# Mutations in a minibinder against a Pseudomonas OB domain protein

A phenylalanine on a strand near the target's N terminus marks the binding site, a hydrophobic patch bordered by polar and charged loops. The target is a transport-associated OB type 2 domain-containing protein from Pseudomonas, and the design is a helical minibinder of 67 residues. All structures and effects on binding described here are computed, and none has been tested experimentally.

Target sequence: MNFIPLRTQVRDGQCFGLLDSGQARCELPLGAAAELEGRELILGVRPEQIQLAGAAAALPSLRAEVEVVEPTGPDTLVFVSLNQTKVCCRLAPDAAPQAGSSLELQFDPARVLLFDAASGERLRPGKRQATEGKVAQLKRG

Starting binder: NLMDEIEEELYELARKGERDYRKYARYFARRGITARQARMMLGVLEDDEAPEEAIRHIEEYLRMLAQ

In silico complex, binder last:
Amino acid sequence: MNFIPLRTQVRDGQCFGLLDSGQARCELPLGAAAELEGRELILGVRPEQIQLAGAAAALPSLRAEVEVVEPTGPDTLVFVSLNQTKVCCRLAPDAAPQAGSSLELQFDPARVLLFDAASGERLRPGKRQATEGKVAQLKRG
Amino acid sequence: NLMDEIEEELYELARKGERDYRKYARYFARRGITARQARMMLGVLEDDEAPEEAIRHIEEYLRMLAQ
Repeated sequence: MNFIPLRTQVRDGQCFGLLDSGQARCELPLGAAAELEGRELILGVRPEQIQLAGAAAALPSLRAEVEVVEPTGPDTLVFVSLNQTKVCCRLAPDAAPQAGSSLELQFDPARVLLFDAASGERLRPGKRQATEGKVAQLKRG
Repeated sequence: NLMDEIEEELYELARKGERDYRKYARYFARRGITARQARMMLGVLEDDEAPEEAIRHIEEYLRMLAQ
């Protein structure tokens, strides 16, 4: 699990998280600004949920420099910096990027987690139109 | 040994779906995990639907901390 400090911007009542690789930036929609304003935020994302940009829908993406490559047998771990934080990406076992090269990484805003940076509490901001039943179903697991 | 006992205790709590991070505190404290980090990890476990997924996420988090 990666935990990445975020900077945020608010537009039209929506909060967006900023990711910066040093080479590029992208924005992630986080949810309603009323629930998030005034908080310092941390993004949680699983290494296997950071993917190479490709055939998927137009998800948020950014180019990042590969700092470390660690083949493990079942997968290949690739390390980059986002917001000056070391971030692990878990790629296919036959992926063979070179350290010093760049990858285009993509993120699914529906799959990321959000935390209050001071307390570490999980935040679950909804859209103003979000269905409460769907949220309750997700929490039940 | 002591580490094996602690890991078995961690797996048992995760299998039961325990979400009170204070019950994990003994394990996390010995790994140098802060209360804030433990609370974030508990928030990750809230999304797991099966004990195997919870255990896998704990192992991944611990592996990341060792780096």

In the starting model, binder helix 3 lays Met40 and Val44 over the patch formed by target Met1, Phe3, Ile42, Leu113 and Phe115. Binder Arg36, Arg39, Gly43, Glu46 and Asp47 follow the target loop from Ala117 to Arg124, while helix 4 contributes His57, Glu60 and Tyr61. All mutations are in the binder, and each variant is made from, and compared with, the best design so far.

## The hydrophobic patch and the adjoining loop

Mutating methionine 40 to serine is predicted to destabilize the complex greatly. Met40 rests against target Phe3, Ile42, Phe115 and Gly120, and its backbone hydrogen-bonds to that of Gly120. The variant has no reliable docked position, probably because serine is too short and polar to cover this surface.

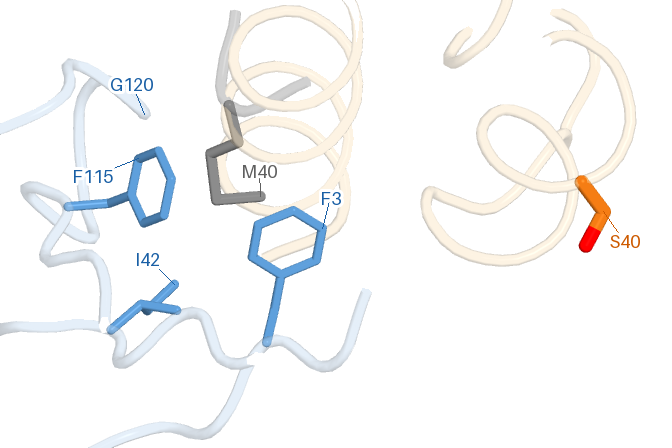
Methionine 40 to serine, overlaid on the earlier pose, with the old side chain gray, the new one orange, and target Phe3, Ile42, Phe115 and Gly120 blue. Only one of the repeated predictions is pictured each time, with dashes for its possible hydrogen bonds; some don't hold up in repeat predictions, and the text doesn't count them.

A variant combining arginine 39 to lysine, aspartate 47 to phenylalanine and glutamate 60 to aspartate ranks lower. Originally, Arg39 hydrogen-bonds to the backbone of target Ser119, Asp47 forms salt bridges with target Arg122 and Arg124, and Glu60 pairs with target Arg90. Losing the charge at position 47 is a plausible cost, but the new pose is uncertain and the effects cannot be separated.

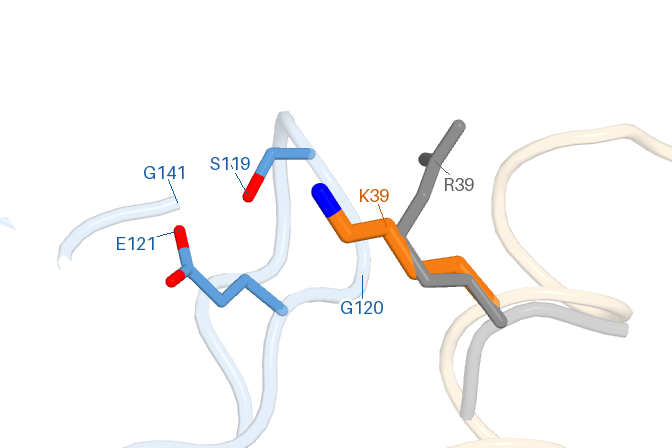
Arginine 39 to lysine, beside target Ser119, Gly120 and Glu121.

With methionine 40 to serine, tyrosine 61 to valine and methionine 64 to valine, predicted binding is much weaker. On helix 4, Tyr61 normally leans on target Phe3 and Met64 grazes target Met1. The variant cannot be placed reliably, and since Ser40 alone already causes a large drop, it reveals little about the valines.

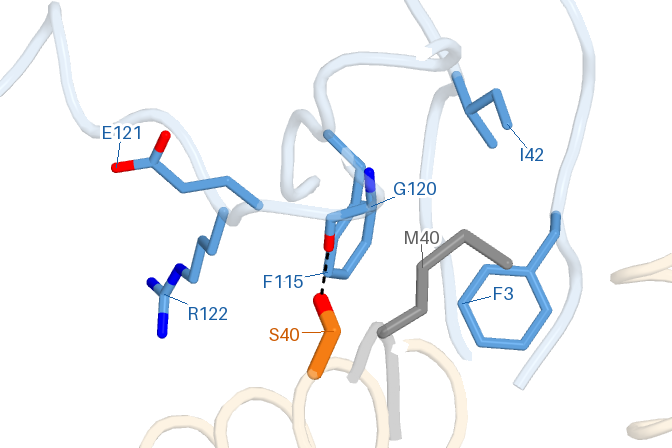
Methionine 40 to serine, with target Phe3, Ile42, Phe115 and Gly120 to Arg122.

Changing arginine 39 to asparagine leaves the ranking about level. Asn39 keeps the hydrogen bond to the target Ser119 backbone and the contact with Gly120, giving up only the contact with Glu121. A long, positive side chain therefore seems unnecessary here. The mutation is not carried forward.

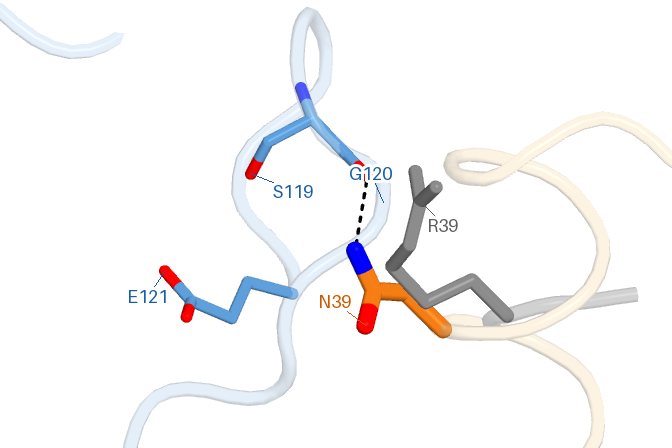
Arginine 39 to asparagine, beside target Ser119, Gly120 and Glu121.

Together, arginine 39 to glycine, glutamate 49 to alanine and tyrosine 61 to glutamine come out far behind in the prediction. Glu49 lies in a binder loop without a lasting target contact, so the other mutations are likelier causes. Glycine removes the side chain that reaches target Ser119 and may loosen helix 3, while glutamine removes an aromatic partner of target Phe3. No dependable pose is available to check either idea.

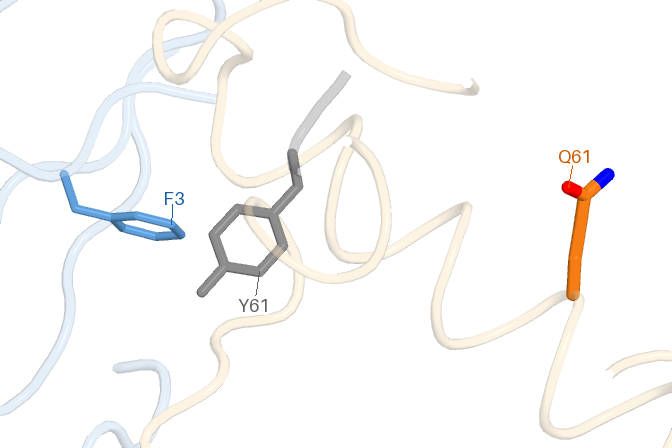
Tyrosine 61 to glutamine, overlaid on the earlier pose near target Phe3.

On its own, methionine 40 to lysine is expected to hurt binding severely. Lysine approximates methionine's length and flexibility, yet the model finds no convincing complex. Reach alone is apparently insufficient, and placing a charge among target Phe3, Ile42 and Phe115 is probably costly.

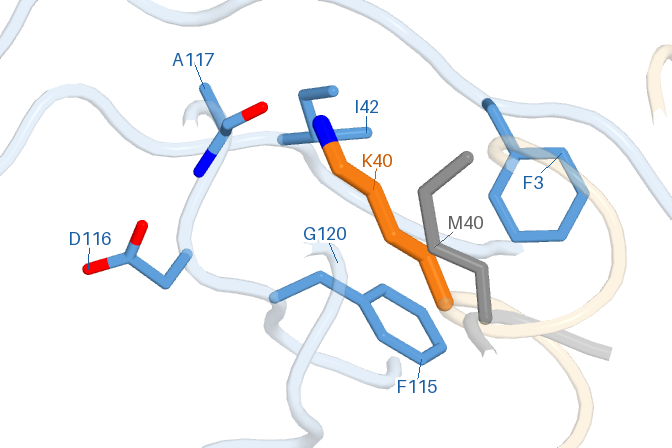
Methionine 40 to lysine, overlaid on the earlier pose among target Phe3, Ile42, Phe115 and Gly120.

The variant with methionine 40 to histidine, glutamate 49 to glutamine and histidine 57 to glutamate ranks far lower. It replaces both Met40 on the patch and His57, which lies against target Arg46 and hydrogen-bonds to it. Its binding mode is unresolved. The drop fits a poor tolerance for polarity at position 40, although the other mutations may contribute.

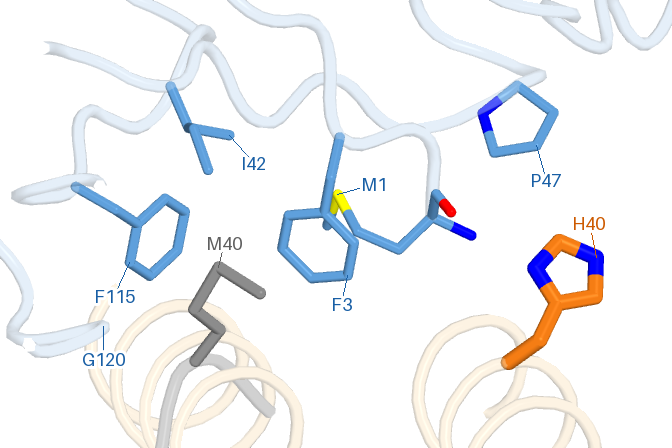
Methionine 40 to histidine, overlaid on the earlier pose among target Met1, Phe3, Ile42 and Phe115.

## Helix 3 and the target's arginine rim

Predicted binding is much weaker with asparagine 1 to glutamine, methionine 41 to arginine and aspartate 47 to glutamate. Of the original residues, only Asp47 steadily touches the target, through Arg122 and Arg124. The longer glutamate might misalign those salt bridges, or Arg41 might disturb the binder's own packing around helix 3. Without a trustworthy pose, the cause stays open.

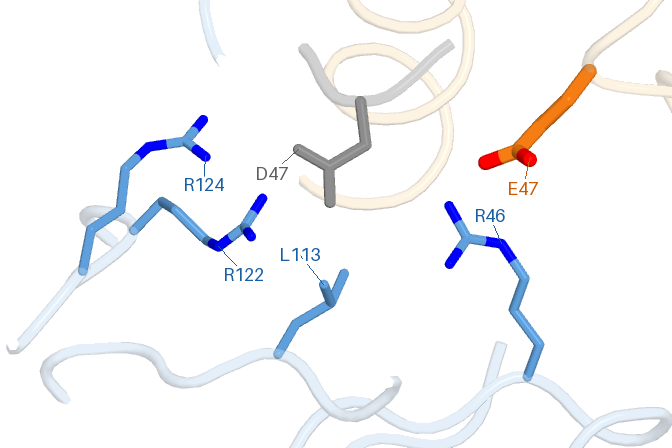
Aspartate 47 to glutamate, overlaid on the earlier pose near target Arg46, Leu113, Arg122 and Arg124.

Combining valine 44 to leucine, histidine 57 to asparagine and tyrosine 61 to glutamine is predicted to destabilize the complex. Val44 nestles against target Met1, Phe3 and Leu113, where leucine may be too bulky. The helix 4 mutations also replace the rings that meet target Arg46 and Phe3. Any of these could account for the uncertain docking.

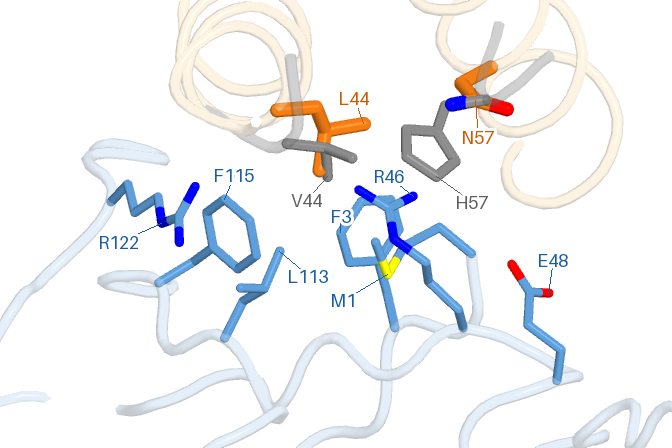
Valine 44 to leucine and histidine 57 to asparagine, with target Met1, Phe3, Arg46 and Leu113.

A variant carrying glycine 43 to tryptophan, valine 44 to leucine and glutamine 67 to aspartate comes out behind in the prediction. The Gly43 backbone hydrogen-bonds to target Arg122, whereas the C-terminal Gln67 has no regular partner. Enlarging adjacent residues on the contact face of helix 3 may crowd the interface, though the new arrangement is poorly defined.

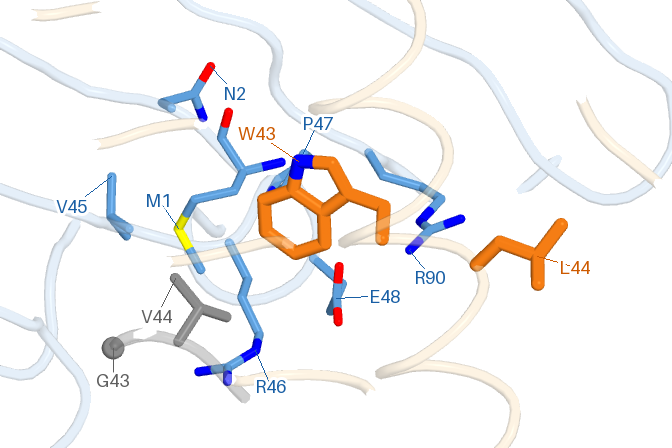
Valine 44 to leucine and glycine 43 to tryptophan, overlaid on the earlier pose with target Met1, Arg46, Glu48 and Arg90.

Mutating methionine 40 to glutamine, glycine 43 to glutamine and glutamine 67 to tyrosine lowers the ranking sharply. Glutamine is close to methionine in size, but would bring a polar amide to target Phe3, Ile42 and Phe115. As with the earlier Met40 replacements, no credible pose emerges, although this variant does not isolate that mutation.

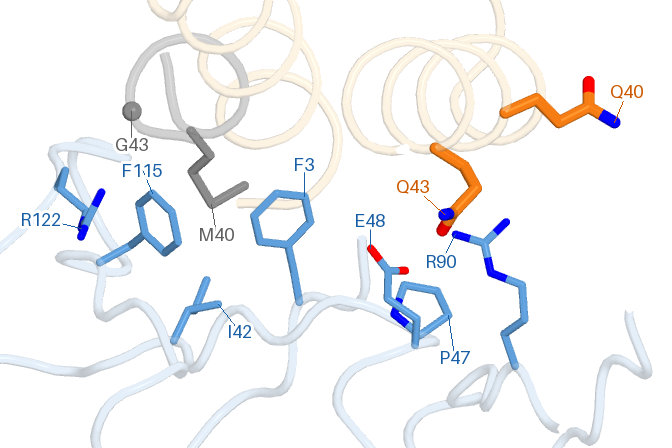
Methionine 40 and glycine 43 each to glutamine, overlaid on the earlier pose with target Phe3, Ile42, Phe115 and Arg122.

The single mutation of arginine 39 to phenylalanine is expected to hurt. The ring cannot make the hydrogen bond to target Ser119 that arginine and asparagine provide, and the binder's placement becomes doubtful. A bulky hydrophobic group seems ill suited to this polar loop.

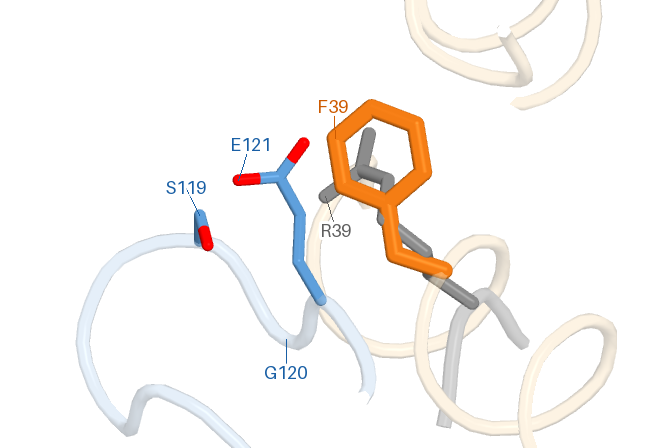
Arginine 39 to phenylalanine, beside target Ser119, Gly120 and Glu121.

Predicted binding is about unchanged by arginine 39 to threonine, glycine 43 to glutamine and histidine 57 to tyrosine. Thr39 touches target Gly120 and Glu121 without bonding to Ser119, so that bond appears dispensable in this setting. Gln43 settles against target Phe115 and Arg122, while Tyr57 loses touch with target Arg46. The binder shifts: Met40 loses its backbone hydrogen bond, and Asp47 trades target Arg124 for Arg46 and gains contact with Leu113. Gains and losses may cancel, and the starting design remains the best so far.

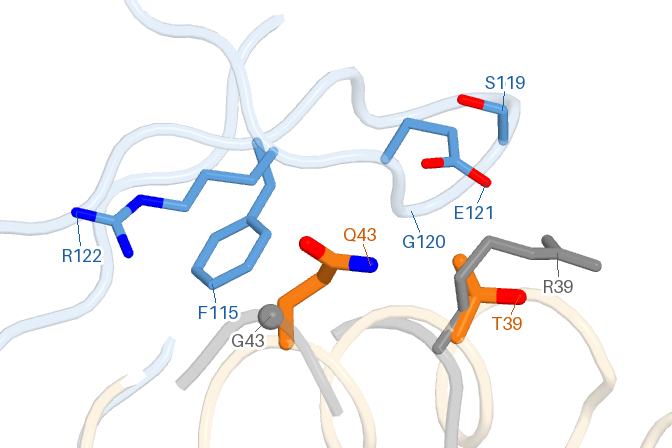
Arginine 39 to threonine and glycine 43 to glutamine, with target Phe115 and Ser119 to Arg122.

## The binder's N terminus and the ends of helix 3

Alone, asparagine 1 to glutamine ranks far higher, and this variant becomes the best design so far. Neither residue makes a persistent target contact, so local interactions do not explain the gain. The pose shifts, however. Asp47 exchanges its salt bridge with target Arg124 for one with Arg46 and lies against Leu113 and Arg122, while binder Gly43 loses its hydrogen bond. The earlier drop in a variant containing Gln1 thus probably reflects Arg41, Glu47 or both.

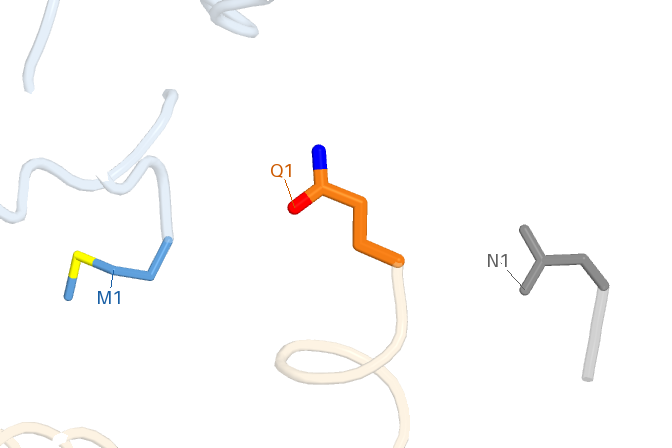
Asparagine 1 to glutamine, with the old binder overlaid on the new pose and target Met1 shown.

Against this new baseline, glutamine 1 to isoleucine, arginine 36 to threonine and aspartate 47 to glutamine come out far behind in the prediction. Ile1 has no steady contact either. Thr36 stays on target Ser119 and bonds to the backbone of Ala118 instead of Ala117. Gln47 still touches target Leu113, but a neutral hydrogen bond to Arg122 replaces the salt bridges with Arg46 and Arg122. The lost charge is a likely cost, and so is the loss of Gln1.

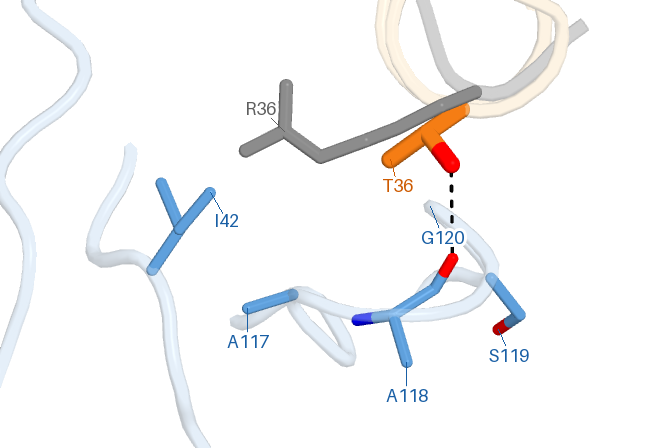
Arginine 36 to threonine, near target Ile42 and Ala117 to Gly120.

Predicted binding is stronger with alanine 29 to leucine, arginine 36 to valine and aspartate 48 to alanine, and all three are carried forward. Leu29, on helix 2, makes no consistent target contact. Val36 remains against target Ser119 without the hydrogen bond to Ala117. Ala48, on helix 3, only brushes target Arg46, with which Asp48 forms a salt bridge. These lost polar contacts do not explain the improvement. Leucine and alanine both suit helices, so a steadier binder fold is possible, but no single mutation can be credited.

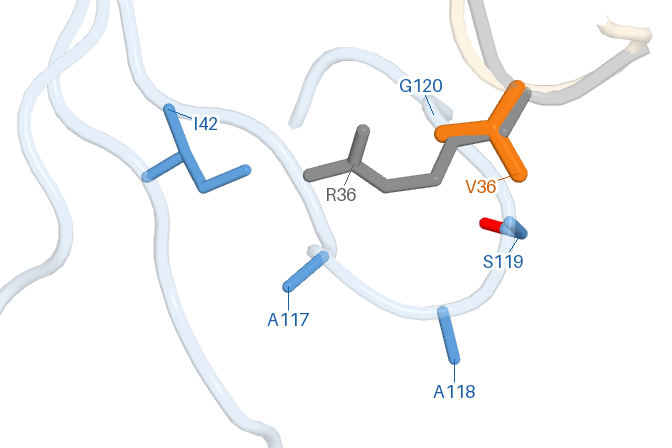
Arginine 36 to valine, near target Ile42 and Ala117 to Gly120.

Adding alanine 35 to glutamate, valine 36 to alanine and aspartate 47 to leucine, all on helix 3, is predicted to destabilize the complex substantially. Glu35 loses alanine's faint contact with target Ser119, which Ala36 still touches. Leu47 stays against target Leu113 and Arg122 but cannot form the salt bridge, again suggesting that shape does not substitute for charge there. A new hydrogen bond from binder Glu7 to the target Met1 backbone does not make up the difference.

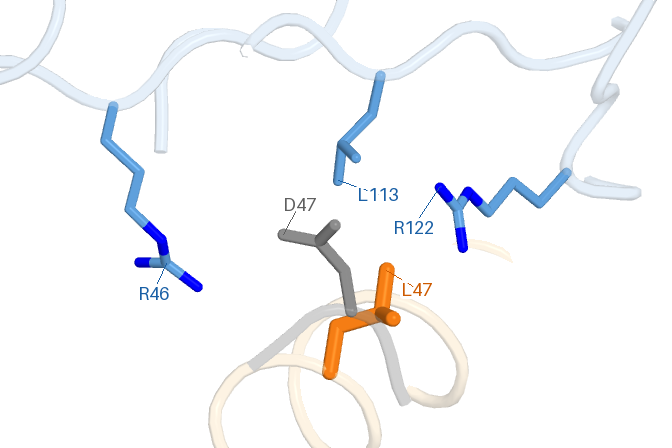
Aspartate 47 to leucine, with target Arg46, Leu113 and Arg122.

The combination of aspartate 4 to isoleucine, valine 36 to asparagine and glycine 43 to aspartate ranks far lower. On helix 1, Ile4 swaps a hydrogen bond to the target Met1 backbone for packing against Met1, Asn2 and Cys88, and binder Glu7 takes up a bond to that backbone. Asn36 bonds to the backbones of target Ala117 and Ala118, and Asp43 forms a salt bridge with target Arg122. Meanwhile, Arg39 loses its hold on target Ser119 and Gly120, and Met40 its backbone bond to target Gly120. The added contacts may come at the expense of the central fit.

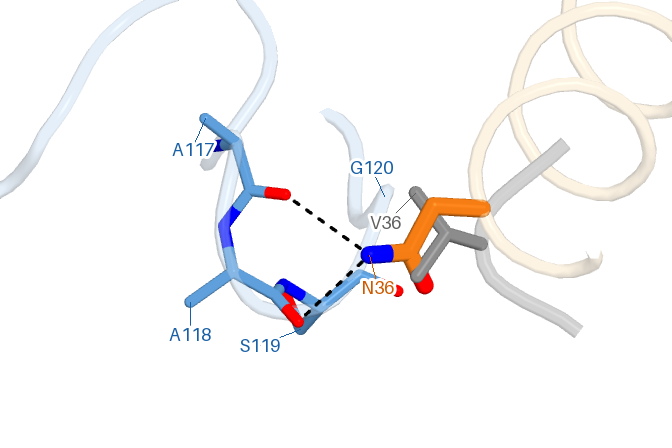
Valine 36 to asparagine, beside target Ala117, Ala118, Ser119 and Gly120.

## The interface as a whole

The best design overall carries asparagine 1 to glutamine, alanine 29 to leucine, arginine 36 to valine and aspartate 48 to alanine. It ranks far higher than the start, and its interface is modeled with confidence.

Final binder: QLMDEIEEELYELARKGERDYRKYARYFLRRGITAVQARMMLGVLEDAEAPEEAIRHIEEYLRMLAQ

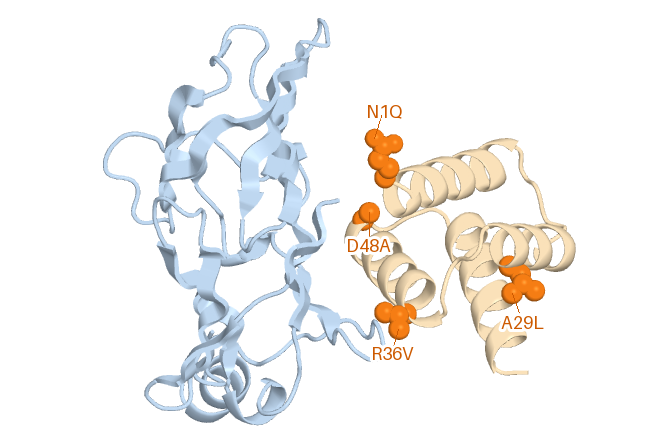
The final complex, with the target pale blue, the binder pale orange and the side chains that differ from the start as orange spheres.

The predictions favor a binder that covers the target's Phe3 patch with nonpolar side chains. Methionine at binder position 40 has the strongest support, since every variant with a polar or charged replacement ranks far lower. Binder Val44 and Met3 also meet target Phe3, and binder Asp4 bonds to the target Met1 backbone. At position 47 the predictions favor aspartate, paired with target Arg122 and resting on Leu113, although every replacement comes with other mutations.

Along the target's Ser119 loop, binder position 39 accepts arginine or a smaller polar residue, and valine is sufficient at 36. Position 43 remains glycine, with glutamine tolerated in one combination. Binder Gln1 is favored, as are Leu29, Val36 and Ala48 as a group, for reasons their contacts do not reveal. The predictions argue against polarity at 40, phenylalanine at 39, and, more tentatively, replacing the aspartate at 47 or adding peripheral contacts that loosen the fit of helix 3 against target Gly120.